# Sidechain by sidechain: a nanobody against a bacterial cupin

The target was a bacterial cupin type-2 domain-containing protein, possibly a single domain of it, and the binder was a nanobody.

Target sequence: MSYFKSANERGSMELVPGARTRTFWGDNMLLSLVEIDANSEVPKHTHPHEQGGIVIEGEMEMGIAGEVRVLKPGDMYIIPGDVEHYAKCGAIPAKALDIFSPVRTEFQY

Starting nanobody: QLQLVESGGGLVQAGGSMRLSCAASGSISNGYMGWHRQAPGKQRELVAAIFIPGTYYDDSVKGRFTISRDNTKNTVYLQMNSLKVEDTAVYYCARYNLGGKDNDYWGQGTQVTVSS

Co-folded model of the target and the binder:
Amino acid sequence: MSYFKSANERGSMELVPGARTRTFWGDNMLLSLVEIDANSEVPKHTHPHEQGGIVIEGEMEMGIAGEVRVLKPGDMYIIPGDVEHYAKCGAIPAKALDIFSPVRTEFQY
Amino acid sequence: QLQLVESGGGLVQAGGSMRLSCAASGSISNGYMGWHRQAPGKQRELVAAIFIPGTYYDDSVKGRFTISRDNTKNTVYLQMNSLKVEDTAVYYCARYNLGGKDNDYWGQGTQVTVSS
């Protein structure tokens, strides 16, 4: 197995209409490169995995436990396990790197 | 055309547990699936949902109900613990049509009755 993965090395996995991810994982963490189209939303949800992330391109509104921010490239976030969150884009689409620990097996493809 | 068939409902004493199943006639592996309930004289309400990013629960059931799915069996489950009389309702399974339209597919419902 290679220690490296290029973004376009394989196809993406759909999360919801208008949002997709490409993932790469080790034993204890999963990297998830997420793209959200303009005018698209990943609705409010929870999962047990802790999630950290950083916006790479564009901007997105993110709500975490009721606190809402518009995130721009370089802005980071930490979402503790089982905390409700969502992300949505207005006219500007977004790309972000999310990191989950432990590995999300449902994101392994 | 996708068909949804609920099962597992019935009579249960308060404090008890029950698991509902929703068998789908096709793949649900990337679907936005949910459970709704309708008590007599009330509007149908969303109870729980499951989709690829995660799950959602109504505040009234958090910590007591768990939604899950088995993609190999095309089945969605609702595990209901610590049942209350207020949980008495017809429970409906749904597959949502994403993009803001009405929900596309509904089951016919299964009755859950919680006695004190």

Residues are numbered sequentially along each chain, not by an antibody scheme. Every structure was modelled and every effect on binding was computed from those models, with nothing measured.

The site combined strand residues of the target, including Leu15, Val16 and Val42, with loop residues such as Pro43, His45 and Thr46, and the helical Phe107. The nanobody met it mainly through CDR2, where Phe51, Ile52 and Pro53 did the packing and Thr55 supplied hydrogen bonds. Leu98 in CDR3 touched target Pro17, and framework Lys62 formed a salt bridge with target Glu84.

A script chose the mutations. Each variant was built on, and compared with, the best design so far, called the template.

## 1. P53L/D102G

Binder Pro53 rested against target Leu15, Val16, Val42 and His45, with backbone hydrogen bonds to His45 and Arg104. Asp102 in CDR3 had no lasting contact. The variant was predicted to bind much more weakly and was dropped. It could not be placed reliably on the target, so no contacts could show which mutation was responsible.

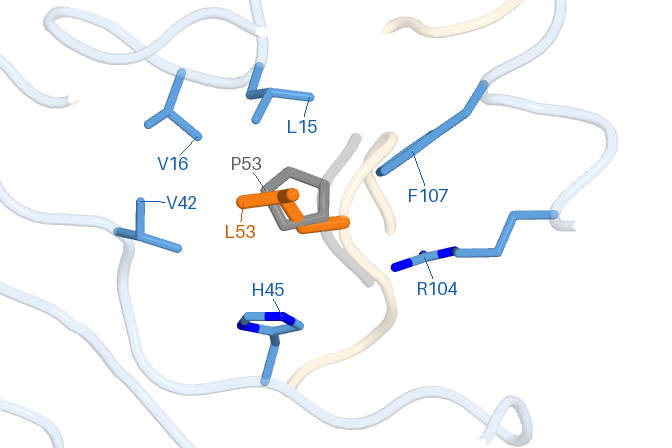
P53L beside target Leu15, Val42, His45 and Phe107, with the old side chain gray, the new one orange and the target's residues blue. Dashes in these pictures mark polar contacts in a single prediction; the description keeps to bonds found in a majority of the models.

## 2. P53L/T55V/Y96K

The same Pro53 mutation came with different partners. Binder Thr55 had hydrogen-bonded to target Thr46, including backbone to backbone, while Tyr96 in CDR3 made no steady contact. This combination was predicted to bind more tightly and became the template.

Leu53 kept target Leu15, Val42, His45 and the Arg104 bond, gave up Val16 and the His45 bond, and reached Phe107. Val55 retained the backbone pairing, and binder Ile52 picked up target Glu106. Lys96 stayed out of contact. Leucine's longer nonpolar side chain may have suited this hydrophobic patch, though no mutation could be credited alone.

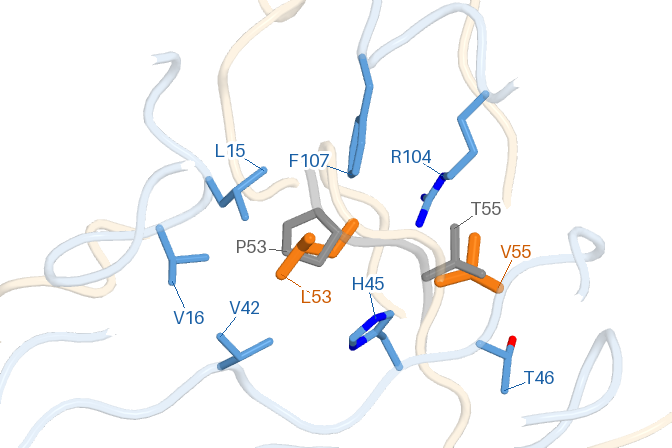
P53L and T55V with target Leu15, Val42, His45, Thr46 and Phe107.

## 3. V55N/L98N

Asparagine replaced binder Val55, whose backbone paired with target Thr46, and Leu98, which lay against target Val16 and Pro17. Predicted binding was far weaker, so the template stayed. Asn55 preserved the pairing and binder Leu53 gained a backbone bond to target His45, but Asn98 lost touch with the target. Losing that nonpolar packing was a plausible cause, although Asn55 may have contributed.

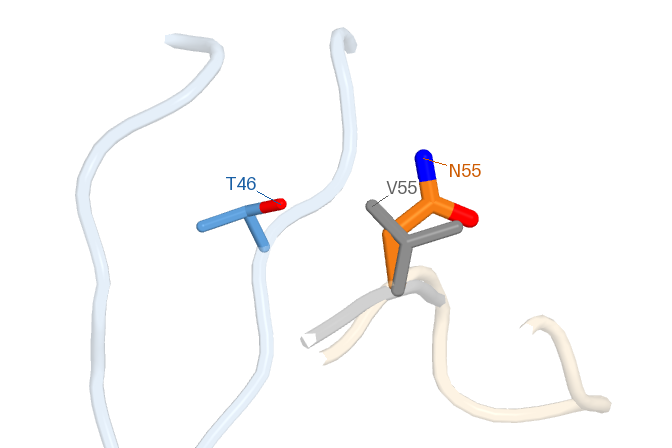
V55N next to target Thr46.

## 4. L53H/V55N

Binder Leu53 had nestled among target Leu15, Val42, His45 and Phe107, with Val55 alongside target Thr46. With both replaced, the nanobody was predicted to bind much more weakly, and the variant was set aside. No dependable binding geometry emerged. A polar histidine might fit poorly among those largely hydrophobic neighbours, but its effect could not be separated from that of Asn55.

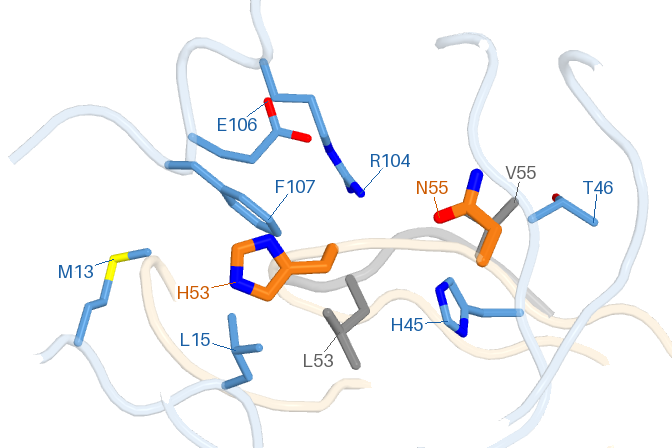
L53H and V55N laid onto the template's pose, near target Leu15, His45, Thr46 and Phe107.

## 5. S29I/G31K

Both mutations fell in CDR1, where neither Ser29 nor Gly31 consistently touched the target. The variant was predicted to bind more tightly and took over as template, carrying P53L/T55V/Y96K with it. Neither new residue made steady contact, and binder Ile52 lost its packing against target Glu106, so the contacts did not explain the gain. An indirect effect on loop shape was one possibility.

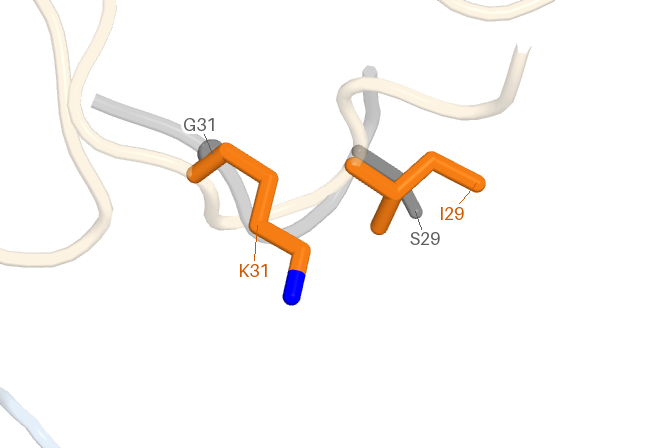
S29I and G31K, with no target residue near enough to draw.

## 6. I52V/G54E/Y56A

In this template, binder Ile52 touched target Met13, Leu15 and Phe107 and bonded through its backbone to Arg104. Further along CDR2, Gly54 grazed target His45, Thr46 and Arg104, and Tyr56 leaned on target Lys44. Much weaker binding was predicted, and the mutations were discarded. With no trustworthy model of the complex, the cause remained uncertain. Smaller side chains at 52 and 56 could have removed packing, or glutamate could have crowded the space beside glycine.

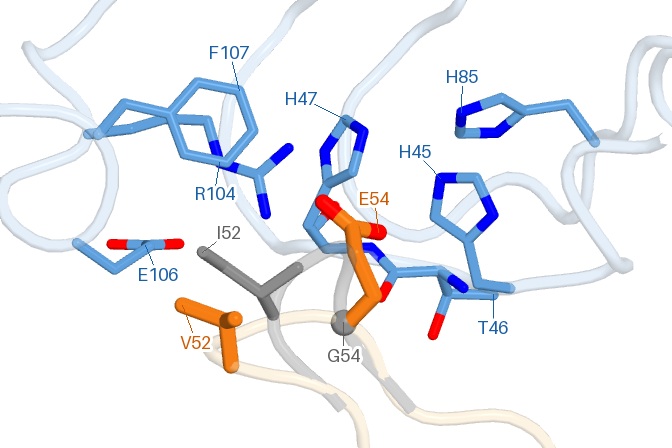
I52V and G54E overlaid on the template's pose, with target His45, Thr46, Arg104 and Phe107.

## 7. Y56T/K96Y/L98F

Binder Tyr56 had contacted target Lys44, Lys96 had no regular partner, and Leu98 had covered target Val16 and Pro17. This variant was predicted to bind far more weakly and went no further. Its position on the target was unresolved. Losing the ring at 56, adding bulk at 98 or restoring tyrosine at 96 could each have mattered.

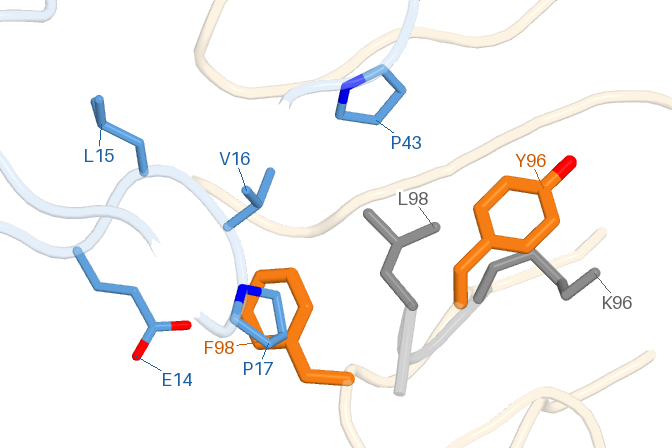
L98F and K96Y placed on the template's pose, near target Leu15, Val16, Pro17 and Pro43.

## 8. V55T/N97I

Binder Val55 held target Thr46 through backbone hydrogen bonds, while Asn97 in CDR3 only brushed target Pro17. The prediction was for much weaker binding, leaving the template unchanged.

Thr55 kept the backbone bonds and added hydrogen bonding to Thr46, binder Tyr56 gained contact with target Glu84, and Ile97 made no steady contact. These changes did not account for the loss. An added hydrogen bond need not help, since polar groups must give up water to form it, and Ile97 may also have disturbed CDR3.

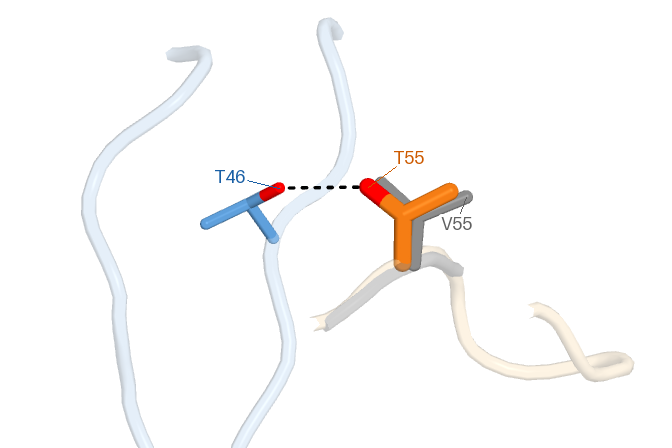
V55T alongside target Thr46.

## 9. L53I/Y56L/G99A

Binder Leu53, in contact with target Leu15, Val42, His45 and Phe107, became its isomer. Tyr56 had rested on target Lys44, and Gly99 in CDR3 had no stable contact. The result was predicted to bind much more weakly and was not kept.

Ile53 gained target Val16, Pro43 and a backbone bond to His45, but no longer reached Phe107. Leu56 still met Lys44, and Ala99 remained out of contact. Branching closer to the backbone may have redirected the packing at 53 unfavorably, though the other mutations were also candidates.

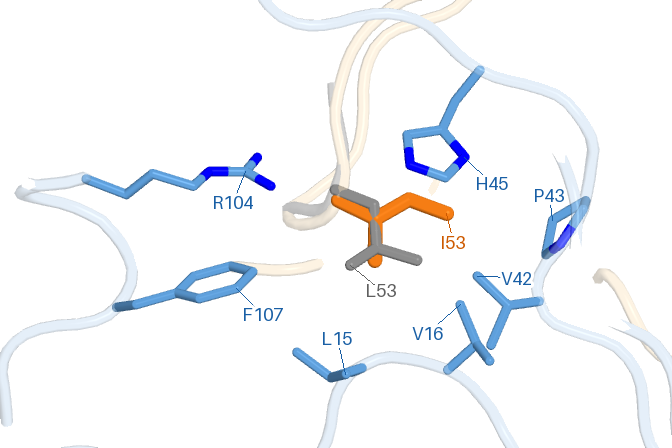
L53I among target Leu15, Val16, Val42, Pro43, His45 and Phe107.

## 10. I52F/Y56R

Phenylalanine replaced binder Ile52 beside target Met13, Leu15 and Phe107, and arginine replaced Tyr56 beside target Lys44. The pair was predicted to bind far more weakly, so the template stood. No reliable complex was obtained. A rigid ring may have been awkward at 52, and arginine would have brought a positive charge near the target's lysine.

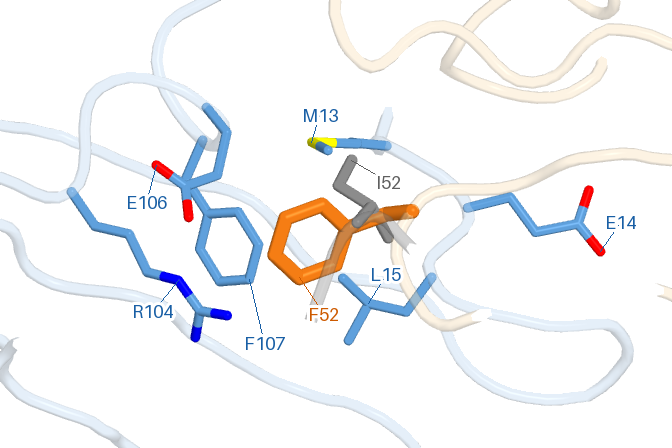
I52F with target Met13, Leu15, Arg104 and Phe107.

## 11. Y32H/V55E/N97R

Binder Tyr32 in CDR1 and Asn97 made only glancing contact with target Pro43 and Pro17, respectively, while Val55 paired with target Thr46. Predicted binding weakened sharply, and the variant was abandoned. The modelling settled on no clear arrangement. Glutamate favors an extended backbone less than valine does, which might have affected the pairing, but that was only one possible cause.

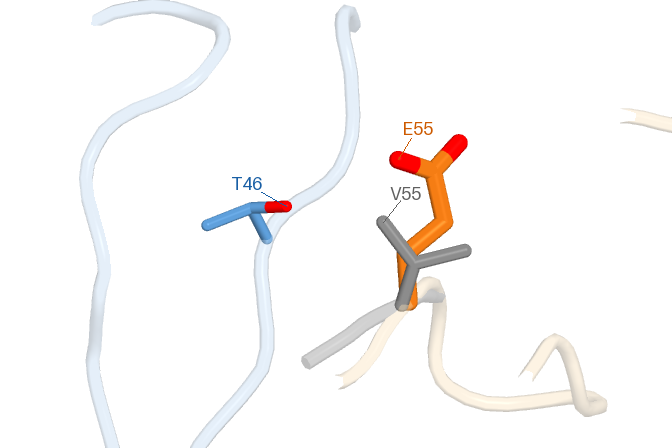
V55E near target Thr46.

## 12. F51R/I52L/L53V

Binder Phe51 had lain against target Val16, Pro43 and His45, while Ile52 and Leu53 shared target Leu15 and Phe107. Changing all three gave a nanobody predicted to bind much more weakly, and none of the mutations was retained. There was no credible pose to inspect. Introducing a charge while reshaping its neighbours probably disrupted the central hydrophobic patch.

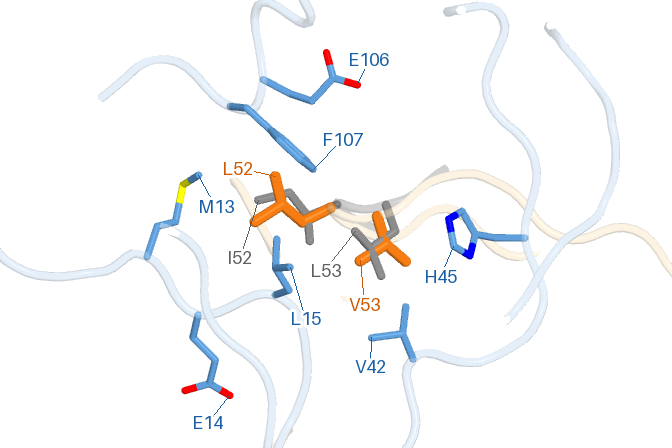
L53V and I52L with target Met13, Leu15, Val42, His45 and Phe107.

## 13. I52Y/V55I

Both binder side chains grew: Ile52, which touched target Met13, Leu15 and Phe107, and Val55, the backbone partner of target Thr46. The variant was predicted to bind far more weakly than the template, which remained in place. Its placement was uncertain. Tyrosine's bulk and hydroxyl seemed a likelier problem than the modest extension at 55, but neither was tested alone.

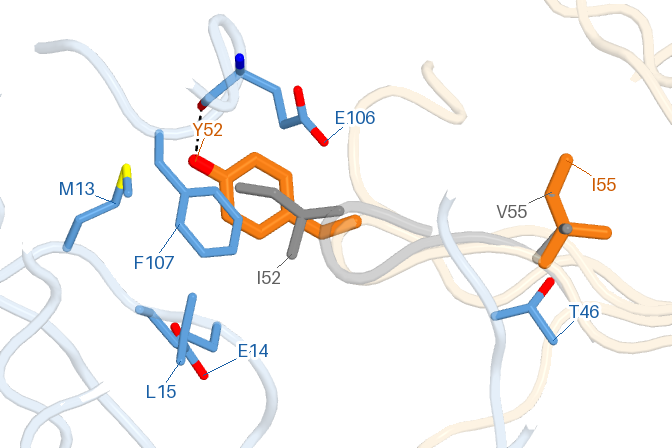
I52Y and V55I beside target Met13, Leu15, Thr46 and Phe107.

## 14. Y32F/F51N/Y56E

Three binder aromatics changed. Tyr32 had skimmed target Pro43, Phe51 had contacted target Val16, Pro43 and His45, and Tyr56 had met target Lys44. Binding was predicted to be much weaker, and the variant was dropped. Without a well-defined complex, there was no evidence that Glu56 paired with the lysine. Replacing Phe51's broad nonpolar face with a small amide may have been costly.

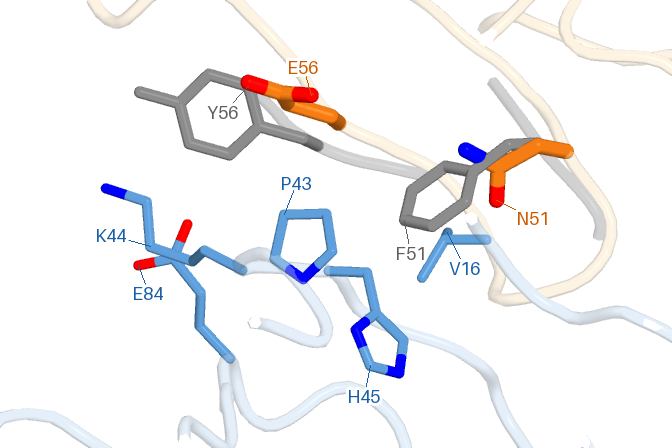
F51N and Y56E with target Val16, Pro43, Lys44, His45 and Glu84.

## 15. K31G/V55T/K96Y

These mutations restored three starting residues. Of binder Lys31, Val55 and Lys96, only the valine had steadily engaged the target, at Thr46. The reverted design was predicted to bind much more weakly, so the template kept all three. No convincing pose was found. The result suggested that at least one of these residues mattered, perhaps by shaping the loops.

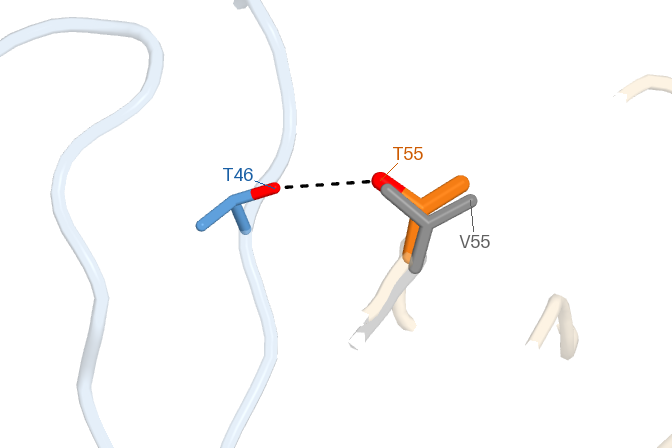
V55T shown with target Thr46.

## 16. F51V/G54L/Y57N

Within CDR2, Phe51 had covered target Val16, Pro43 and His45. Gly54 had lightly touched target His45, Thr46 and Arg104, and Tyr57 had just reached target Glu84. Far weaker binding was predicted, and the template was retained.

The nanobody shifted on the target. Val51 held only target Val16, Leu54 settled against target Leu15, Val16, Val42 and His45, and Asn57 made a backbone bond to target Thr46. Binder Leu53 reached target Met13, while Ile52 traded target Met13, Phe107 and the Arg104 bond for Glu14 and Val16. Leu54 may have competed for the patch used by Leu53, pushing the loop into a less favorable position.

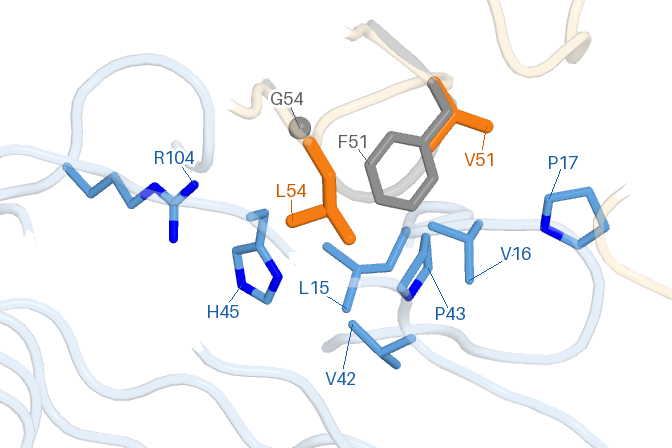
G54L and F51V, with the old binder laid onto the new pose, near target Leu15, Val16, Val42 and His45.

## The final design

The best design was variant 5, carrying S29I/G31K/P53L/T55V/Y96K. It was predicted to bind much more tightly than the starting nanobody, with moderate confidence in the modelled interface.

Final sequence: QLQLVESGGGLVQAGGSMRLSCAASGSIINKYMGWHRQAPGKQRELVAAIFILGVYYDDSVKGRFTISRDNTKNTVYLQMNSLKVEDTAVYYCARKNLGGKDNDYWGQGTQVTVSS

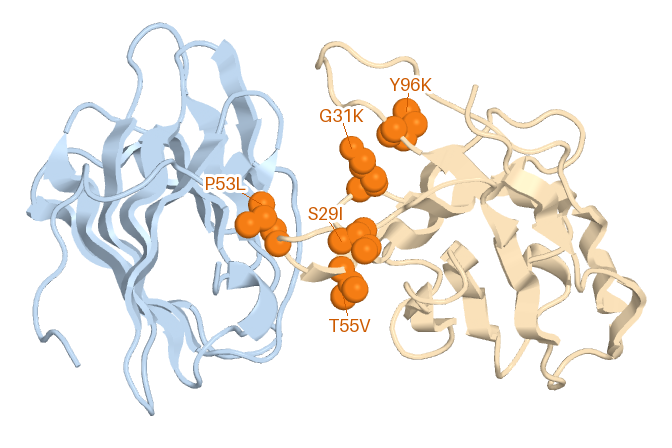
The whole final complex, with the target pale blue, the binder pale orange and side chains that differ from the start as orange spheres.

## What this target wants from a binder

The predictions favored a hydrophobic CDR2 with closely matched shapes. That meant an aromatic Phe51 against target Val16, Pro43 and His45, a branched aliphatic Ile52 against target Met13, Leu15 and Phe107, and Leu53 reaching from target Val42 to Phe107. Backbone hydrogen bonds tied binder positions 52 and 53 to target Arg104, and a small nonpolar Val55 to target Thr46.

Around that core, the favored design kept glycine at 54, an aromatic Tyr56 on target Lys44, a nonpolar Leu98 on target Val16 and Pro17, and a positive Lys62 opposite target Glu84. It also carried Ile29, Lys31 and Lys96, whose value the contacts did not explain.

The predictions disfavored variants that put polar or charged residues at 51, 53, 55 or 98, rings at 52, or larger residues at 54, as well as those that replaced Tyr56. Because mutations always came in groups, these warnings apply most firmly to the combinations tried. Even variants with added hydrogen bonds were predicted to bind more weakly, so the models favored preserving the nonpolar fit and backbone pairing over simply adding contacts.